# Fitting a nanobody to a DUF3127 domain

How does a binder hold on to a surface where charges, amides and aromatic rings lie side by side? Covering a ring is usually favorable, but burying a polar neighbor costs energy unless it finds a new partner. That is the problem posed by this site, mostly strands and loops, on a DUF3127 domain-containing protein from Flavobacteriales.

Here is the target: MKNLEATGTIVRVLETEVRGENQFKTRKVHLKTEEEYPQTIELQFTQGNVTLLDGKKEGDKVKITYNLKGKEYTKDGNPLVFNTLQGWKIEKLA

And here is the starting nanobody: QVQLVESGGGSVQAGGSLRLSCAASGYDDLDYSIAWFRQAPGKGDERVAVISTANGIPNYADSVKGRFTISQDNAKNTVYLQMNSLKPEDTALYYCASRDLTFPGEEYDNWGQGTQVTVSS

The two are predicted to dock like this:
Amino acid sequence: MKNLEATGTIVRVLETEVRGENQFKTRKVHLKTEEEYPQTIELQFTQGNVTLLDGKKEGDKVKITYNLKGKEYTKDGNPLVFNTLQGWKIEKLA
Amino acid sequence: QVQLVESGGGSVQAGGSLRLSCAASGYDDLDYSIAWFRQAPGKGDERVAVISTANGIPNYADSVKGRFTISQDNAKNTVYLQMNSLKPEDTALYYCASRDLTFPGEEYDNWGQGTQVTVSS
């Protein structure tokens, strides 16, 4: 699960965010998957890996290697799950 | 599954020093933070120090600034709390907690069982 790959076309690269007292850096990218029924997915690159998105832009065809992460929490007595895709490698293909 | 195990507690005279360890297991990356909390008799919990393991940036409660130092050894996934110039009011159960920084929110996800620190006058 930790070496999952997604191939697609970049829809947008978001601004780097710095949050909290830990000064945690994260940068999100939206990727339209390369398949018969495309899906737009969100991946985050964290800390030093935010620079891997430098120079990447809408229209770039890329392969992203990522980890699938999940966290349980409770809201108003209901169990819920956050999912995130944490990218750690990106390769421009075209 | 994340697990946190504290060690290094004990008894010491005022003015003395102790070094606490928090060994973390179950993390695949360094995108978490570890904090030290303490609970003194008859008082609520106080976070005394926190460190982000990826960038090493520490933060301290005012009550311990200049006396306590938080540090890390990422090769061992261990965080240390060096406690110098100890005072009787530092007597408490010290425990560590961790938070996965890839998620929003400020809640700590995992908690250790704690190690007792007793400072005599």

Every structure and every effect on binding that follows is computed, and none is measured. Positions run sequentially along each chain, without antibody numbering. Each mutant is compared with the parent sequence, meaning the best design so far.

## F to P at position 103, D to N at position 109

This mutant, with both mutations in CDR3, scores far below the parent sequence. In the parent, the binder's F103 lies against the target's K69, G70, K71, F82 and T84 and makes a backbone hydrogen bond to R19, while the binder's D109 forms a salt bridge with K71. The mutations remove a ring, a backbone NH and a charge. No reliable pose emerges, and we cannot separate those losses.

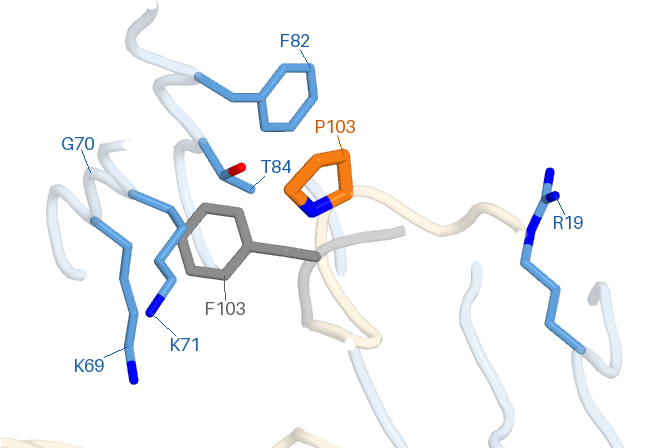
F to P at position 103 beside the target's R19, K69, K71 and F82, with the old side chain gray, the new one orange and target residues blue. Dashes in these pictures mark polar contacts in a single prediction; the text goes by what most predictions agree on, which may be fewer bonds.

## V to N at position 50, F to S at position 103

The pair comes out behind in the prediction. The binder's V50, in CDR2, only grazes the target's E21 and N22, whereas F103 covers a broad patch that serine is probably too small to fill. Placement is again uncertain, and the asparagine may share the blame.

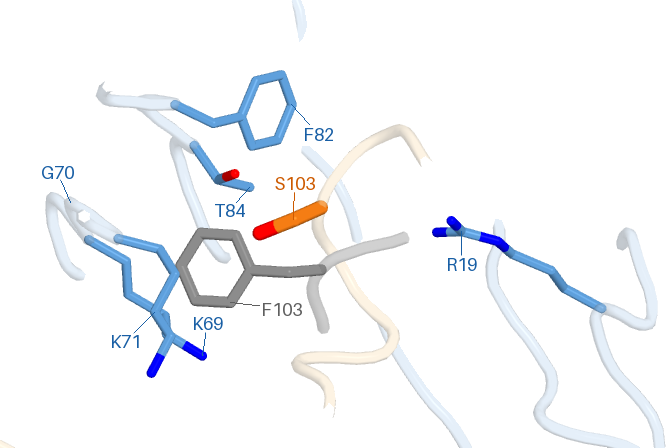
F to S at position 103, with the target's R19, K69, G70, K71, F82 and T84.

## D to K at position 31, L to A at position 101

These mutations also score below the parent. The binder's D31, in CDR1, hydrogen-bonds to the target's T46 and Q86, and L101, in CDR3, rests against its N22 and F24. Reversing a charge or trimming a nonpolar contact could each hurt, but the modelled complex is too uncertain to show how.

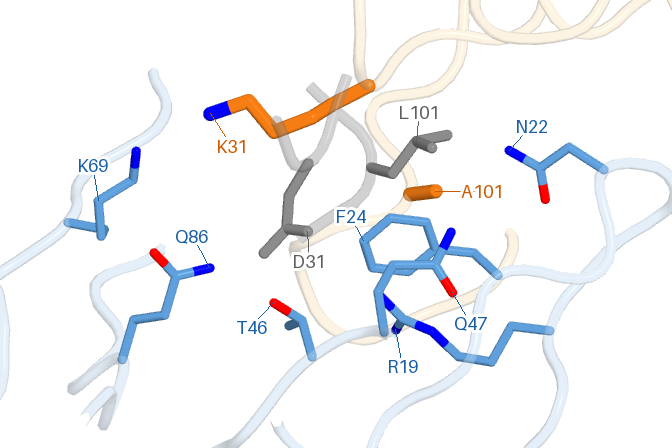
D to K at position 31 and L to A at position 101, near the target's N22, F24, T46 and Q86.

## T to S at position 102, G to V at position 105

This CDR3 mutant comes out ahead in the prediction and becomes the parent sequence. Serine keeps threonine's hydrogen bonds to the target's Q44 and K69. Where glycine had no lasting contact, valine meets the target's Y73 and F82, and the binder's P104 reaches F82 too. Covering those rings is a plausible gain, though neither mutation is tested alone.

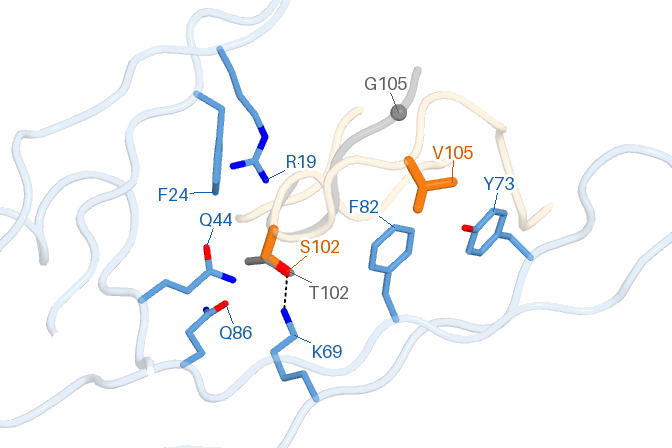
T to S at position 102 and G to V at position 105, with the target's Q44, K69, Y73 and F82.

## S to A at position 33, V to I at position 50

The combination scores above the parent, and both mutations carry forward. Before and after, position 33 in CDR1 just brushes the target's N22, and position 50 brushes E21 and N22. What shifts is their surroundings. The binder's I57 gains packing and a backbone hydrogen bond with N22, and N59 settles against E21, while L101 leaves N22. CDR2 may be seating better on this target loop.

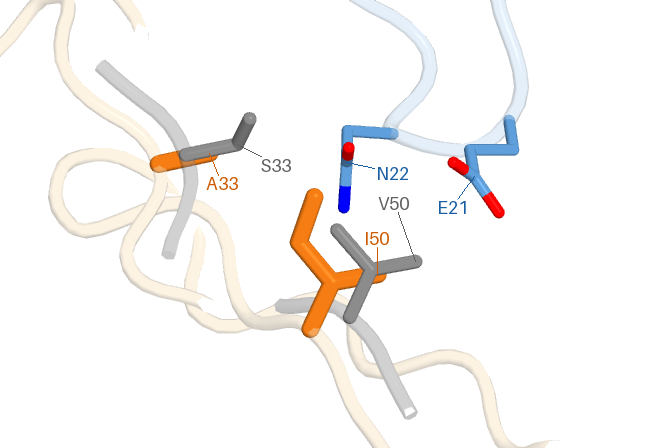
S to A at position 33 and V to I at position 50, beside the target's E21 and N22.

## I to V at position 34

The prediction puts this CDR1 mutant about level with the parent, which stays. Neither side chain holds a contact with the target. The binder's I57 stops packing against the target's N22, at no evident cost.

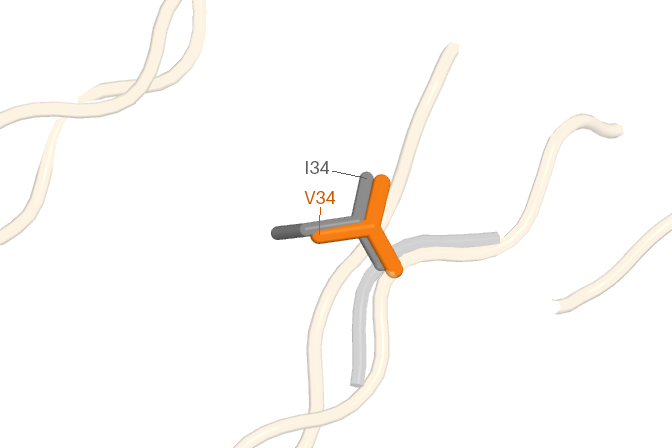
I to V at position 34, with no target residue close enough to draw.

## A to S at position 54

Serine comes out ahead in the prediction, giving us a new parent sequence. Alanine at this CDR2 position simply leans on the target's Q47. Serine keeps that contact and adds a hydrogen bond, suggesting that a small hydroxyl suits the exposed amide. Next door, the binder's N55 gains a hydrogen bond to the backbone of the target's Q23.

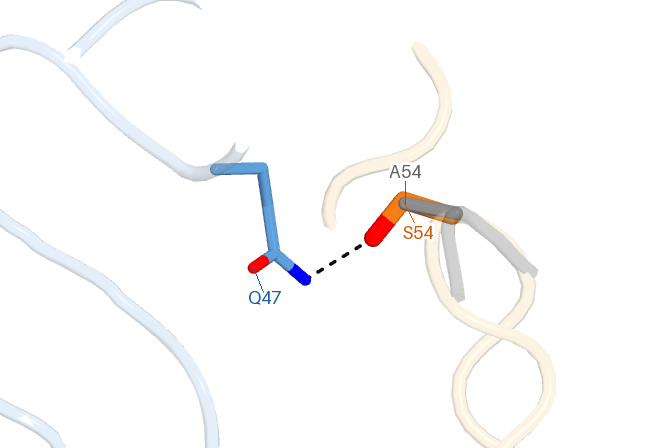
A to S at position 54, next to the target's Q47.

## D to F at position 31, S to Q at position 54

Together these fall far behind in the prediction. Phenylalanine touches the target's F24, T46, Q47 and Q86 but cannot replace aspartate's hydrogen bonds to T46 and Q86. Glutamine touches Q47 without serine's hydrogen bond, and the binder's I57 lets go of the target's N22. Despite new contacts elsewhere, trading polar partners for bulk seems costly here.

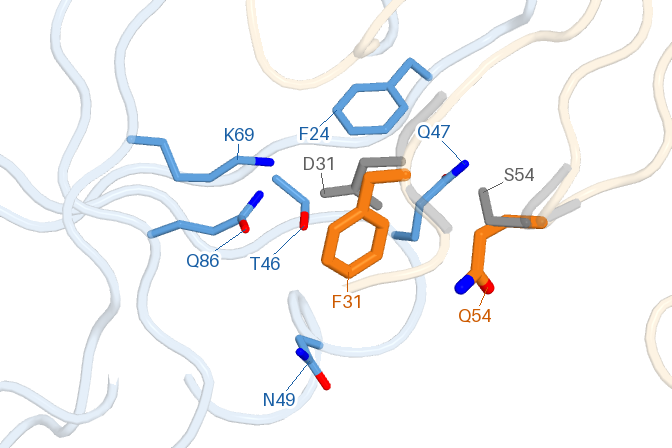
D to F at position 31 and S to Q at position 54, with the target's F24, T46, Q47 and Q86.

## I to V at position 34, with serine at 54

In this background, the valine mutant scores below the parent. Position 34 still makes no stable contact, and the binder's S102 even gains a hydrogen bond to the target's Q86. The contacts do not explain the drop.

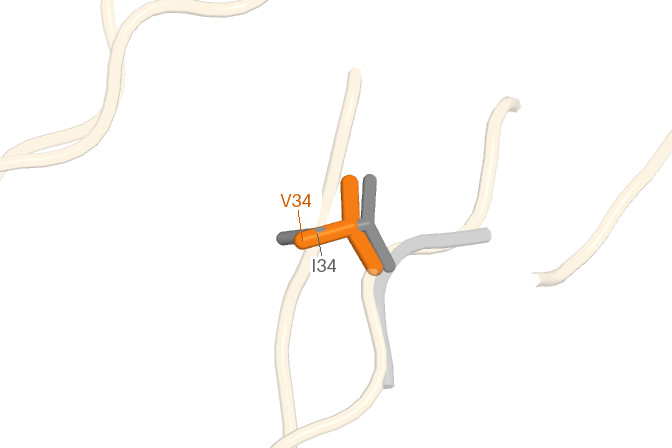
I to V at position 34, too far from the target for any of its residues to be drawn.

## I to V at position 50

Restoring valine scores far below the parent sequence. Both side chains only skim the target's E21 and N22. Yet with valine the binder's I57 loses its packing and backbone bond with N22, and N55 loses its bond to Q23, although L101 regains N22. This single mutation shows that isoleucine matters to the prediction, probably by supporting its CDR2 neighbors.

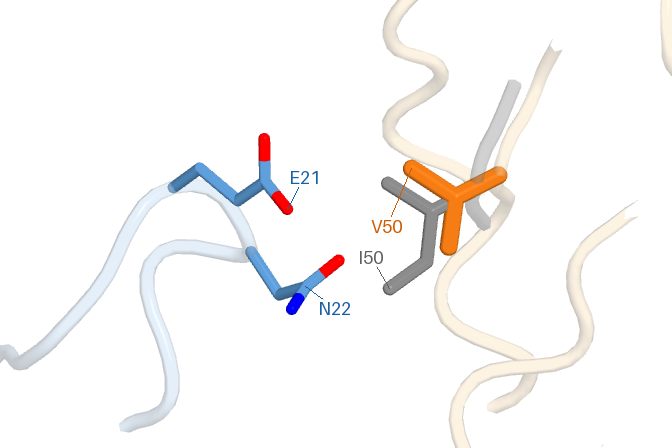
I to V at position 50, beside the target's E21 and N22.

## D to N at position 28

This mutant scores about the same as the parent, which we keep. In the starting design, the binder's D28 in CDR1 formed a salt bridge with the target's K2. In the current parent it has no persistent contact, and neither does asparagine, so the charge appears dispensable.

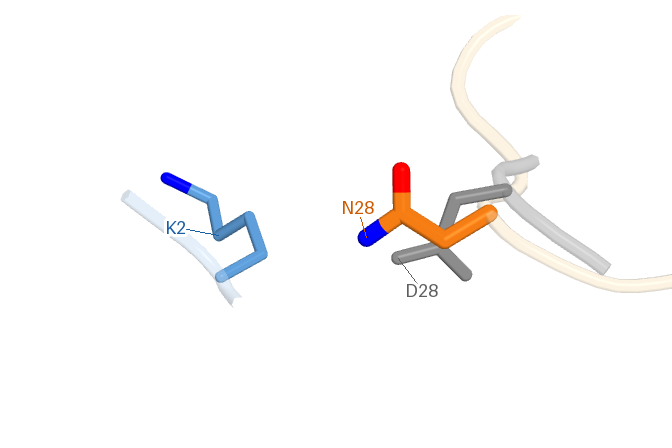
D to N at position 28, with the target's K2.

## I to R at position 57

Arginine comes out behind in the prediction. It keeps isoleucine's contact with the target's Q23 but loses the packing and backbone bond with N22. The binder's N55 and N59 also lose contacts with that loop. A compact, branched side chain seems to seat CDR2 better than a long, charged one.

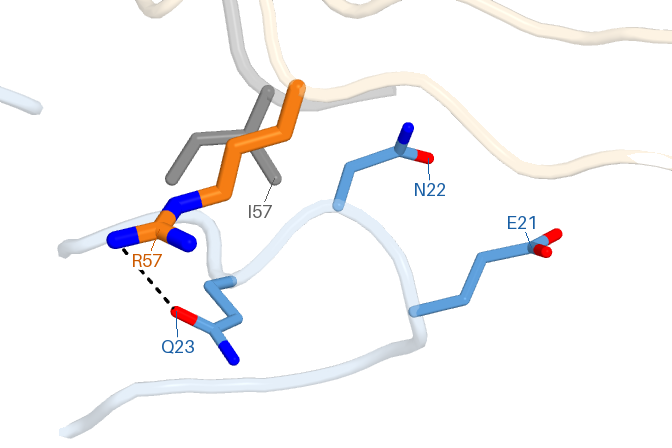
I to R at position 57, along the target's E21, N22 and Q23.

## S to T at position 102, P to F at position 104

The double mutant lands far behind in the prediction. Threonine keeps most of serine's contacts but loses a backbone bond to the target's R19. Proline rests on the target's F82, whereas phenylalanine lies against R19 and T26. The binder's V105 leaves K71 and I57 leaves N22. CDR3 may be changing shape, through either mutation or both.

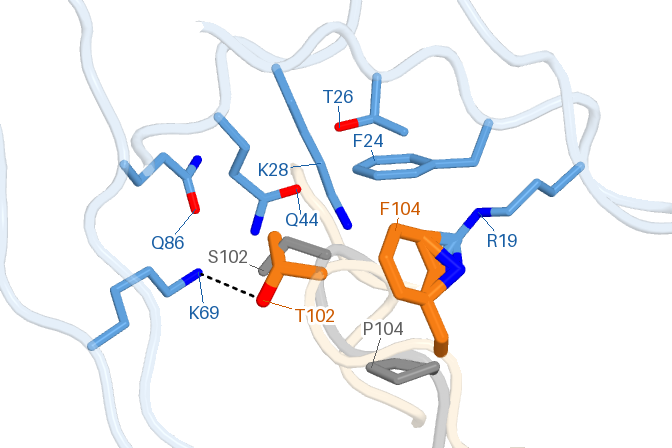
S to T at position 102 and P to F at position 104, with the target's R19, F24, T26 and K69.

## S to G at position 54, L to P at position 101

This pair scores far below the parent. Glycine gives up the hydrogen bond to the target's Q47, while proline retains leucine's contacts with R19 and F24. The binder's D31 turns toward Q47, abandoning its bonds to T46 and Q86. Both mutations alter backbone flexibility, so either might disturb this polar network.

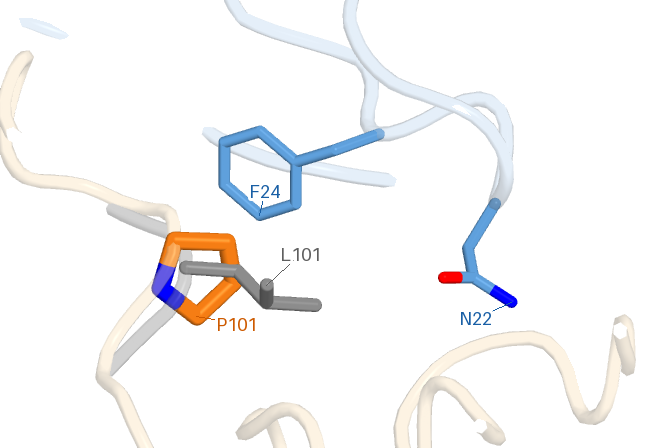
L to P at position 101, beside the target's N22 and F24.

## D to E at position 31

Glutamate scores below aspartate. It keeps the charge, the contact with the target's F24 and the hydrogen bond to T46, but misses Q86. The binder's N55 also loses its bond to the target's Q23. One extra methylene apparently spoils the geometry for reaching both T46 and Q86.

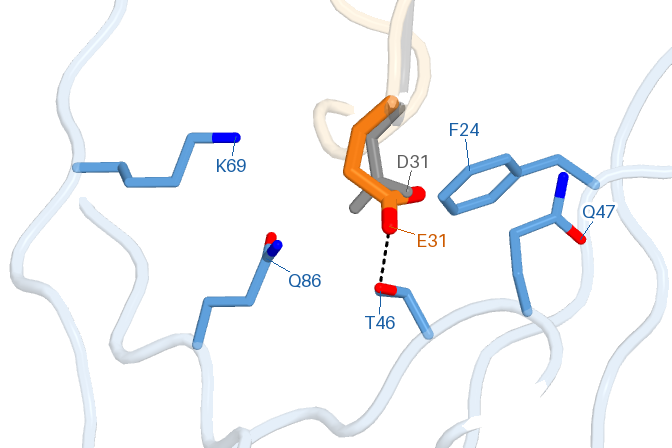
D to E at position 31, with the target's F24, T46, Q47, K69 and Q86.

## I to L at position 51

Leucine comes out ahead in the prediction and is carried forward. Like isoleucine, it hardly reaches the target's N22, so the benefit is probably indirect. Its CDR2 neighbor S52 gains a hydrogen bond to the target's Q47, and the binder's D109 packs against K71, though S54 loses its packing with Q47.

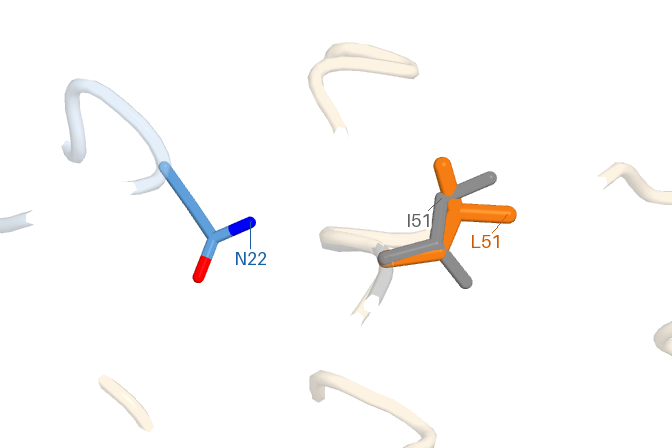
I to L at position 51, near the target's N22.

## L to N at position 30, S to Y at position 102

With these mutations the design scores far below the parent sequence. Asparagine, in CDR1, loses leucine's contact with the target's Q47. Tyrosine spreads across the target's Q44, T46, K69, T84 and Q86, but lacks serine's hydrogen bond to K69. Meanwhile the binder's D31 loses its salt bridge with K69 and its bond to Q86. The ring may crowd out the aspartate, though position 30 could contribute.

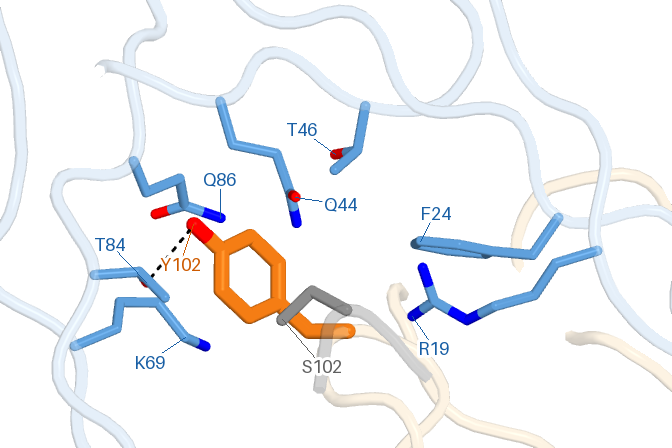
S to Y at position 102, among the target's Q44, T46, K69, T84 and Q86.

## P to D at position 104

Aspartate comes out behind in the prediction, even though it forms a salt bridge with the target's R19. The contact with F82 goes, as does the binder's D109 packing against K71. Both replacements for this proline exchange F82 for R19, which suggests that its position and rigidity are worth more than the new contact.

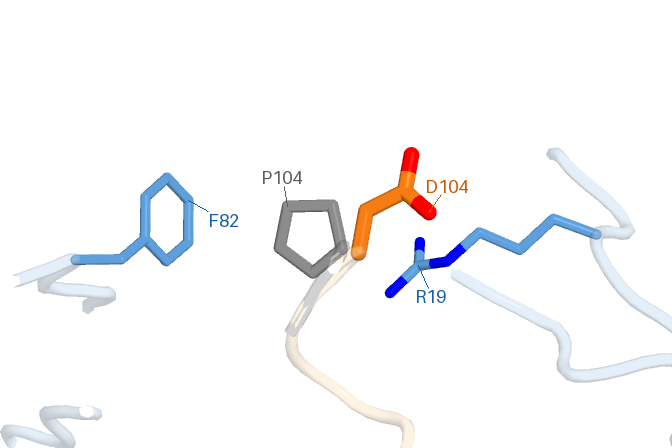
P to D at position 104, with the target's R19 and F82.

## What this target wants from a binder

The best design carries A33, I50, L51, S54, S102 and V105. It scores far above the starting nanobody, and its interface is predicted with confidence.

Its sequence is: QVQLVESGGGSVQAGGSLRLSCAASGYDDLDYAIAWFRQAPGKGDERVAILSTSNGIPNYADSVKGRFTISQDNAKNTVYLQMNSLKPEDTALYYCASRDLSFPVEEYDNWGQGTQVTVSS

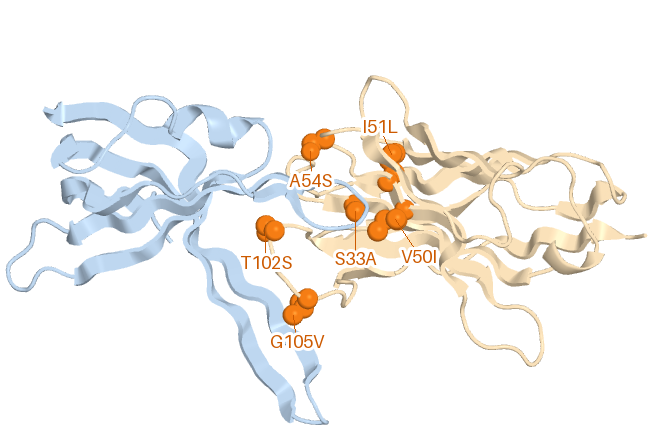
The final complex, with the target pale blue, the binder pale orange and side chains that differ from the start as orange spheres.

In CDR3, the predictions favor nonpolar cover for the target's K71, Y73 and F82, supplied by an aromatic F103, a rigid P104 and a compact V105. The binder's L101 and small S102 meet the target's F24 and bond through their backbones to R19. Much of this evidence comes from paired mutations, so individual contributions remain uncertain.

At the polar part of the site, they favor short, well-placed partners. The binder's D31 bridges the target's T46, Q86 and K69, and S52 and S54 offer hydroxyls to Q47. The binder's D100, D109 and framework R47 pair with the target's K69, K71 and E21, respectively. Along the target's loop from E21 to Q23, the preferred CDR2 has aliphatic I50, L51 and I57, partly as support for other contacts.

The predictions argue against removing the ring at binder position 103, replacing proline 104, shortening isoleucine 50, or putting long or bulky side chains at 31, 54, 57 and 102. They give little reason to pursue a new contact if it displaces this existing network.